# Reshaping a minibinder against a bacterial calcium-binding protein

The target, a bacterial calcium-binding protein: MGISMRRALIAALLLGGALLGSTAPAAAQPFVGTAGADRVLGTAGDDVVHLRGGADRARTREGDDLVHGGDGADRLRGGRGDDRLHGGAGWDLLVGAAGADRIHAGPQADVVRPGTGADRVRLGRGDDEVLLEPDGAVDVIRCGSGRDVVVALPELEEHDVLIGCERVEFLSIEA

The starting binder, 64 residues long: DDRRRRRRLAIYGWALMDDRDIDDNDAAFDRADDAVDAVRRGDDDGSPRAARYGRAMLRRYRRR

The two are predicted to dock like this:
Amino acid sequence: MGISMRRALIAALLLGGALLGSTAPAAAQPFVGTAGADRVLGTAGDDVVHLRGGADRARTREGDDLVHGGDGADRLRGGRGDDRLHGGAGWDLLVGAAGADRIHAGPQADVVRPGTGADRVRLGRGDDEVLLEPDGAVDVIRCGSGRDVVVALPELEEHDVLIGCERVEFLSIEA
Amino acid sequence: DDRRRRRRLAIYGWALMDDRDIDDNDAAFDRADDAVDAVRRGDDDGSPRAARYGRAMLRRYRRR
Repeated sequence: MGISMRRALIAALLLGGALLGSTAPAAAQPFVGTAGADRVLGTAGDDVVHLRGGADRARTREGDDLVHGGDGADRLRGGRGDDRLHGGAGWDLLVGAAGADRIHAGPQADVVRPGTGADRVRLGRGDDEVLLEPDGAVDVIRCGSGRDVVVALPELEEHDVLIGCERVEFLSIEA
Repeated sequence: DDRRRRRRLAIYGWALMDDRDIDDNDAAFDRADDAVDAVRRGDDDGSPRAARYGRAMLRRYRRR
């Protein structure tokens, strides 16, 4: 008796997981950009965005979003939720915002603001900058190669993990 | 270098906007985008607009 109930529960959870809890074939469709500059405003649900080439801008709002910037100087904002942002090649600006985000900046000089939540950042190659604010959560920053700067706004939390980071700067805010 | 500092203020001003600021003030977000565009094109010849915007955004993160 109890074994069949547990098996049914497990099957229901597996069927509802990555497809927004629906058994219908209407899985979320990725947005695919062009080789030119695109602007994308996501939904409150989990979005998948592939911007390709060009200097693109994406703001994906709520949901656990996946964004690939591709080539070009992109501006990506994850919003609320646990997001995955990939800058790709080019001089990217990446903001995770709220949630436990995973950010891969890619080659060239990028600027990353993980935001609040326990974030994981890989800056990649190039002379990158990461903006860290005190938020009580543990951030893990892997700076990679190049001359990278961790910018503390205004201070660096001791529990944050910095791997391979050459400089820490402290930016004071004035009235 | 003042040019490097002004570029930094434009970029950080854009990055430090959060969703509440964007939702409440579309014009400010458009100005942040424009400031980033300007410094990336090399059109920012020391314009006070980019510096003022960056400083205004950074004031929300006041020293404690």

The site lay mostly across the target's strands. Binder helix 1 covered a hydrophobic patch around L93, V95, V111 and L131, while helices 2 and 3 faced target arginines R57, R59, R75 and R77. Helix 4 reached the loops holding E133 and I173.

All structures and outcomes here came from computer prediction, and none was measured in an experiment.

## A15M, R55L and R62L

The first design combined A15M, R55L and R62L and came out ahead of the start in the prediction. Binder A15 had offered only a backbone hydrogen bond to target R113. Methionine kept it and spread over target L93, V95, V111, V112 and L131, plausibly filling unused hydrophobic space. On helix 4, L62 gained packing against target L153, while position 55 stayed clear. This became the current lead.

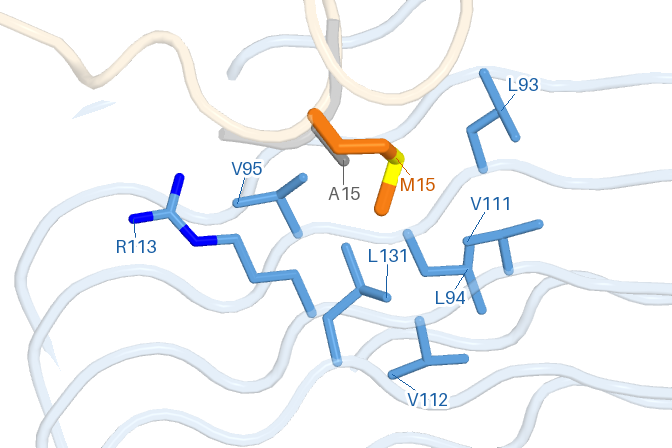
A15M near target L93, V95, V111 and R113, with the old side chain gray, the new one orange and target residues blue. The close-ups each come from a single predicted structure, whose polar contacts are dashed; the description keeps to bonds found in a majority of the models.

## I11V, Y12F and V36A

With I11V, Y12F and V36A, predicted binding was reduced. Each substitution trimmed a side chain. Binder V11 still met target L93, but F12 lacked the hydroxyl that had bonded to target E129, and A36 largely withdrew from target R75 and L93. Either loss could have mattered.

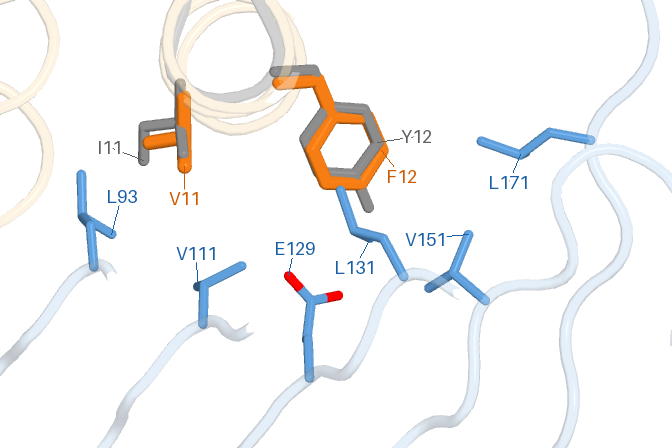
Y12F and I11V beside target L93, E129, L131 and L171.

## M15K and Y61F

M15K and Y61F brought a large predicted loss. No reliable pose emerged, so the explanation rested on the old contacts. Lysine would put a charge into the target's hydrophobic patch beside R113, and phenylalanine could not repeat binder Y61's hydrogen bond to target E133.

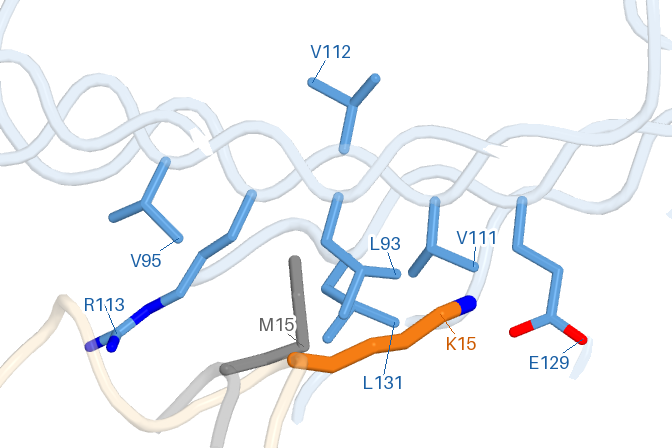
M15K laid onto the earlier design's pose, among target L93, V95, V111 and R113.

## F29Y and L58I

The design carrying F29Y and L58I ranked higher and became the current lead. On binder helix 3, F29 had only grazed target R77, whereas tyrosine lay against target R59 and R77. Aromatic rings pair well with arginine's flat charged end, which may have helped. Position 58 remained marginal.

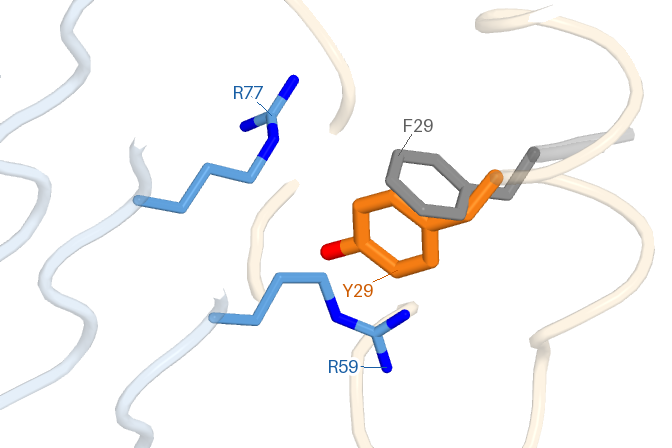
F29Y beside target R59 and R77.

## D33E and P48R

D33E with P48R gave a predicted gain, and both were carried forward. The longer acid kept the same salt bridges to target R57 and R75, and neither residue at binder position 48 held a contact. These contacts left the gain unexplained, although removing proline might have steadied helix 4.

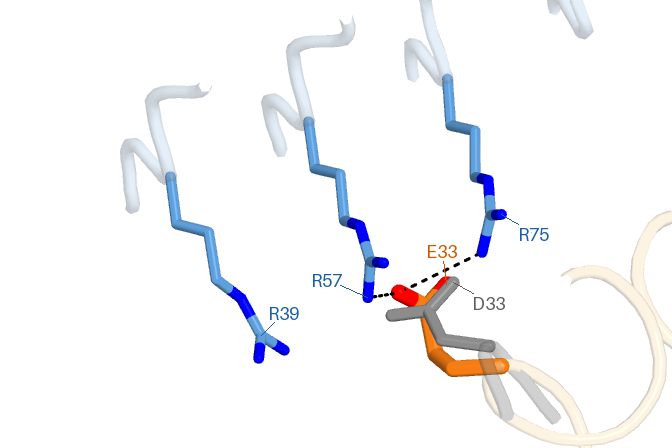
D33E near target R39, R57 and R75.

## R5H, W14E and N25D

R5H, W14E and N25D together came out far behind in the prediction. Binder positions 5 and 25 made no lasting contacts, so suspicion fell on W14, whose broad ring had covered target R75, R77, L93 and V95. Glutamate formed a salt bridge with R75 but surrendered most of that packing, and binder E33 lost its own bridge to R75.

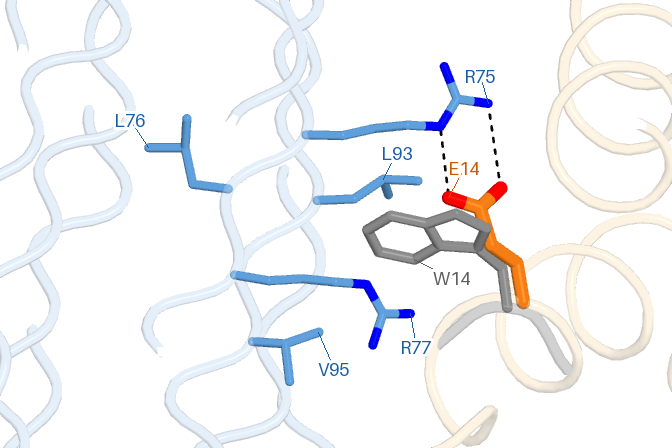
W14E among target R75, R77, L93 and V95.

## Y12R and L16A

After Y12R and L16A, predicted binding was sharply reduced. The pose shifted, and binder R12 paired with target E129 and E169 while binder R8 lost both, so the salt bridges merely changed hands. Position 12 also left target L131, and alanine gave up L16's packing on target R113 and L153.

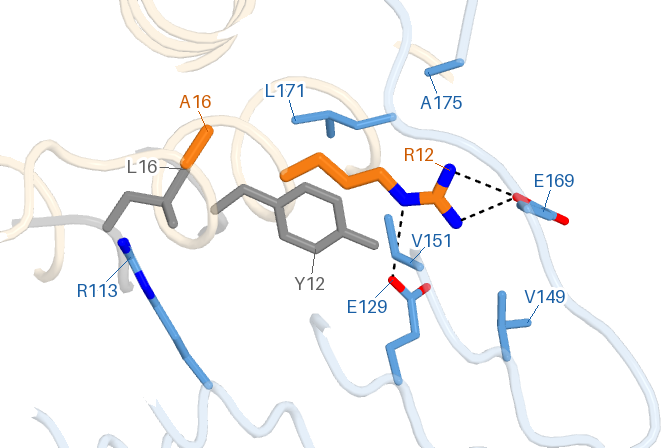
Y12R and L16A near target R113, E129, V151, E169 and L171.

## D23Q, E33K and R40Q

The design with D23Q, E33K and R40Q ranked far lower. Binder D23 and E33 had formed salt bridges with target R59, R57 and R75, and all were lost as the pose moved. Lysine probably suited this positive surface poorly. Glutamine also dropped binder R40's hydrogen bond to the backbone of target W91.

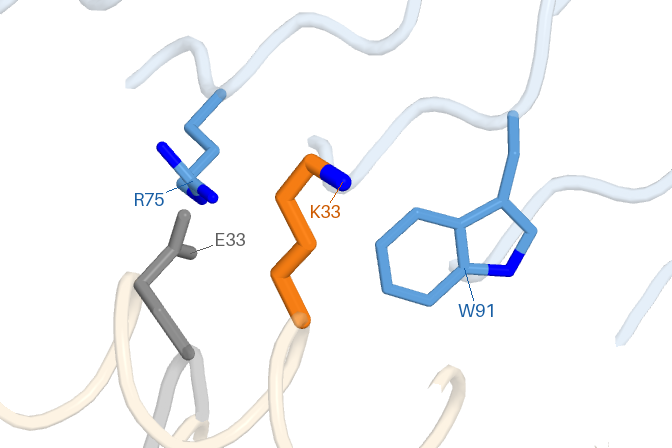
E33K near target R75 and W91, with the old binder laid onto the new pose.

## D23K and E33P

D23K plus E33P produced a large predicted loss. Neither new residue held on to the target, so the same two acids' salt bridges vanished. Lysine may have been repelled by target R59, and proline could have distorted binder helix 3.

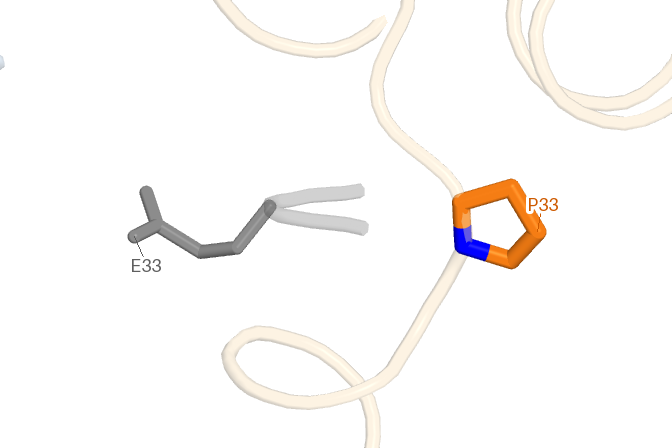
E33P, with the old binder laid onto the new pose and no target residue close enough to draw.

## R5H and D26P

With R5H and D26P, predicted binding was improved, making this the current lead. Binder H5 only brushed target S172 and P26 made no stable contact, so neither offered a direct explanation. Elsewhere, binder R59 gained a hydrogen bond to the backbone of target I173, and binder L16 reached target L131.

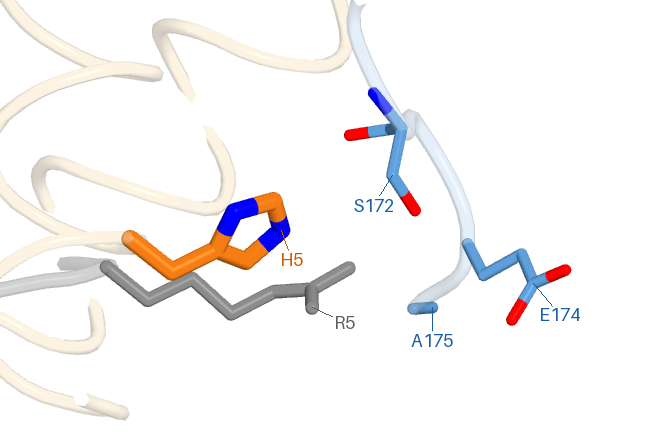
R5H near target S172, E174 and A175.

## L16Y and E33F

Introducing L16Y and E33F left the design far behind in the prediction. Binder Y16 traded packing on target L131 for contact with E133, including a hydrogen bond. F33 rested against target R57 and R75 but could not replace glutamate's salt bridges, by then to R39 and R57. That missing charge was a plausible cause.

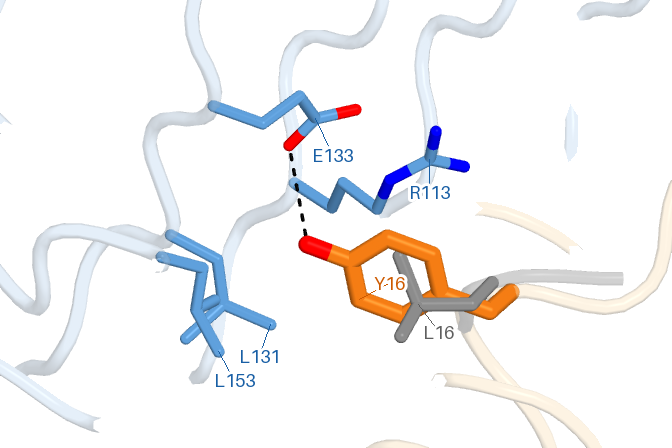
L16Y among target R113, L131, E133 and L153.

## M15V and R40L

M15V and R40L ranked lower than the current lead. Short, branched valine stayed against target R113 but no longer reached L93, V95, V111 or V112, suggesting that hydrophobicity without length was insufficient. Binder L40 met target A73 and W91, but without arginine's hydrogen bond.

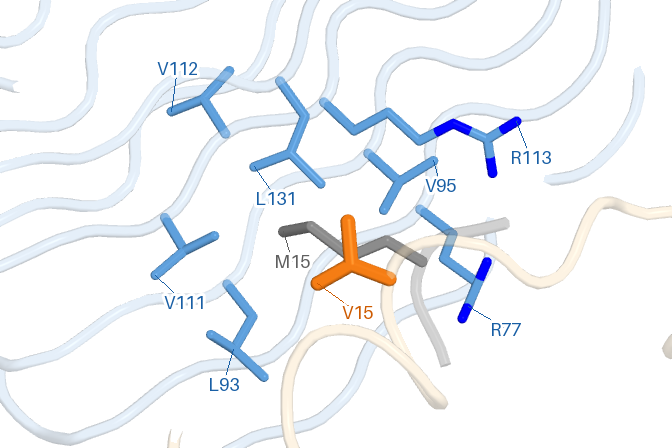
M15V near target L93, V95, V111, V112 and R113.

## L16S, D37G and Y61H

L16S, D37G and Y61H left predicted binding essentially unchanged, and the current lead stayed. Serine shed most of binder L16's packing, and glycine removed salt bridges to target R57 and R75. Binder H61 hydrogen-bonded to both target R113 and E133. Either that compensated, or the lost contacts mattered less than they appeared to.

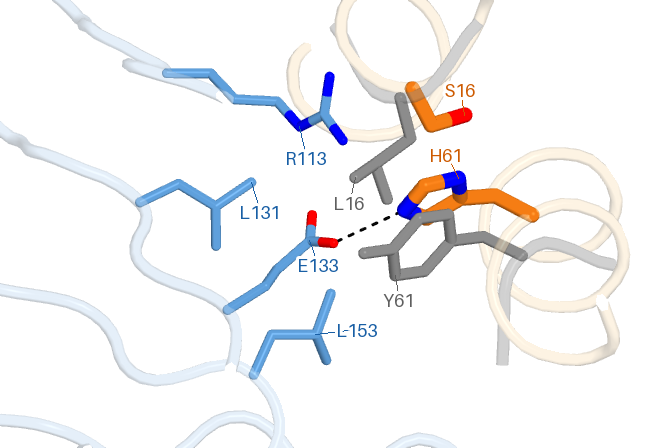
Y61H and L16S beside target R113, L131, E133 and L153.

## P26D and E33D

Restoring two starting residues, P26D and E33D, gave a predicted loss. Binder D26 formed a salt bridge with target R59, but binder D19 and I22 lost their hold on it. D33 bridged to target R57 and R75 in place of R39 and R57. These exchanges did not clearly explain the decline.

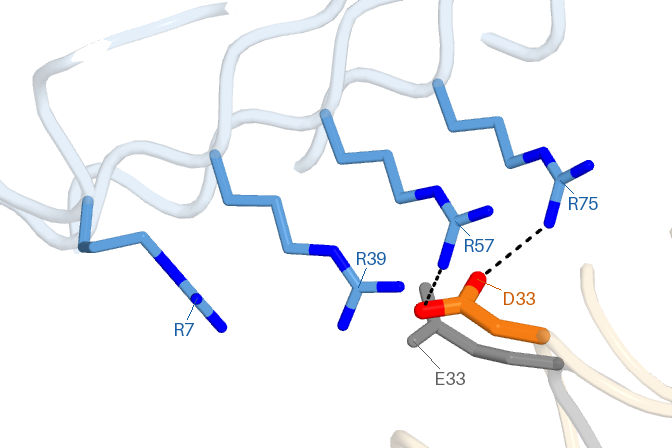
E33D near target R39, R57 and R75.

## V36F and R59K

With binder substitutions V36F and R59K, the design ranked much lower. Phenylalanine reached target L93 while binder I11 and R40 lost it, perhaps through crowding. On helix 4, lysine touched target I173 without arginine's hydrogen bond to its backbone.

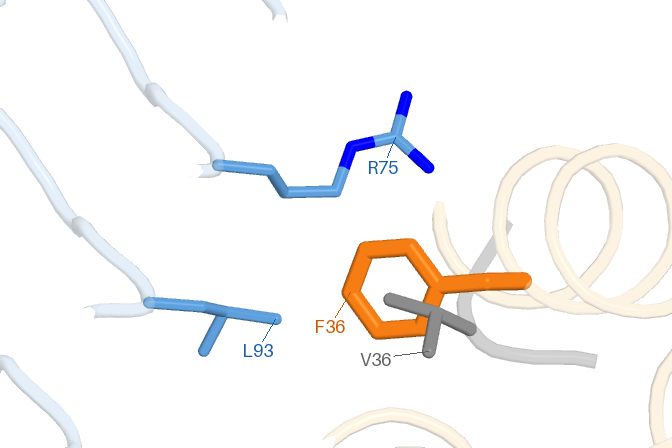
V36F beside target R75 and L93.

## I11L, R59N and Y61K

Binder substitutions I11L, R59N and Y61K greatly reduced predicted binding. Leucine, though the same size as isoleucine, scarcely met target L93 and V111. N59 lost the hydrogen bond to target I173's backbone. K61 abandoned target E133 and sat near R113, where like charges probably repelled.

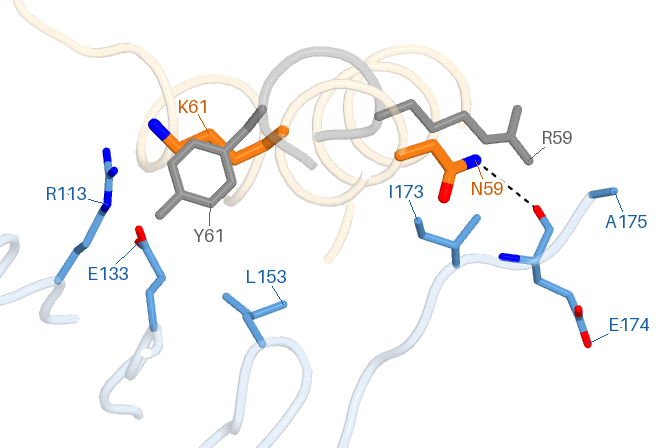
Binder Y61K and R59N near target R113, E133, L153 and I173.

## What this target wants from a binder

The best design was the one that added R5H and D26P to A15M, R55L, R62L, F29Y, L58I, D33E and P48R. It ranked far higher than the start, with a confidently predicted interface.

Its sequence: DDRRHRRRLAIYGWMLMDDRDIDDNPAAYDRAEDAVDAVRRGDDDGSRRAARYGLAMIRRYLRR

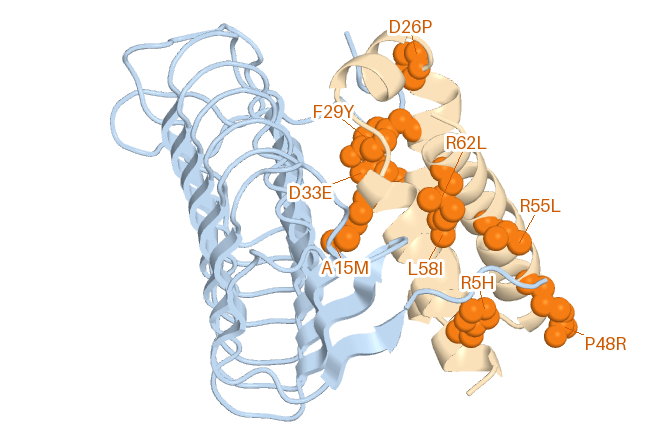
The final complex, with the target pale blue, the binder pale orange and side chains that differ from the start as orange spheres.

Because substitutions always came in groups, individual preferences remained inferences. On helix 1, the predictions favored covering the target's hydrophobic patch with isoleucine at 11, a broad tryptophan at 14 and a long methionine at 15. They also favored Y12, combining packing with a hydrogen bond to target E129.

Opposite the target's arginines, they favored acids at binder positions 23 and 33, tyrosine at 29 and a medium-sized valine at 36. Binder R40 and R59 supplied hydrogen bonds to the target's backbone, and position 61 suited tyrosine or histidine, each able to bond to target E133. L16 and D37 appeared replaceable, at least alongside H61.

The predictions argued against charged or smaller residues in the hydrophobic patch, extra bulk at 36, lysine facing the target's arginines, and new salt bridges that merely displaced existing ones.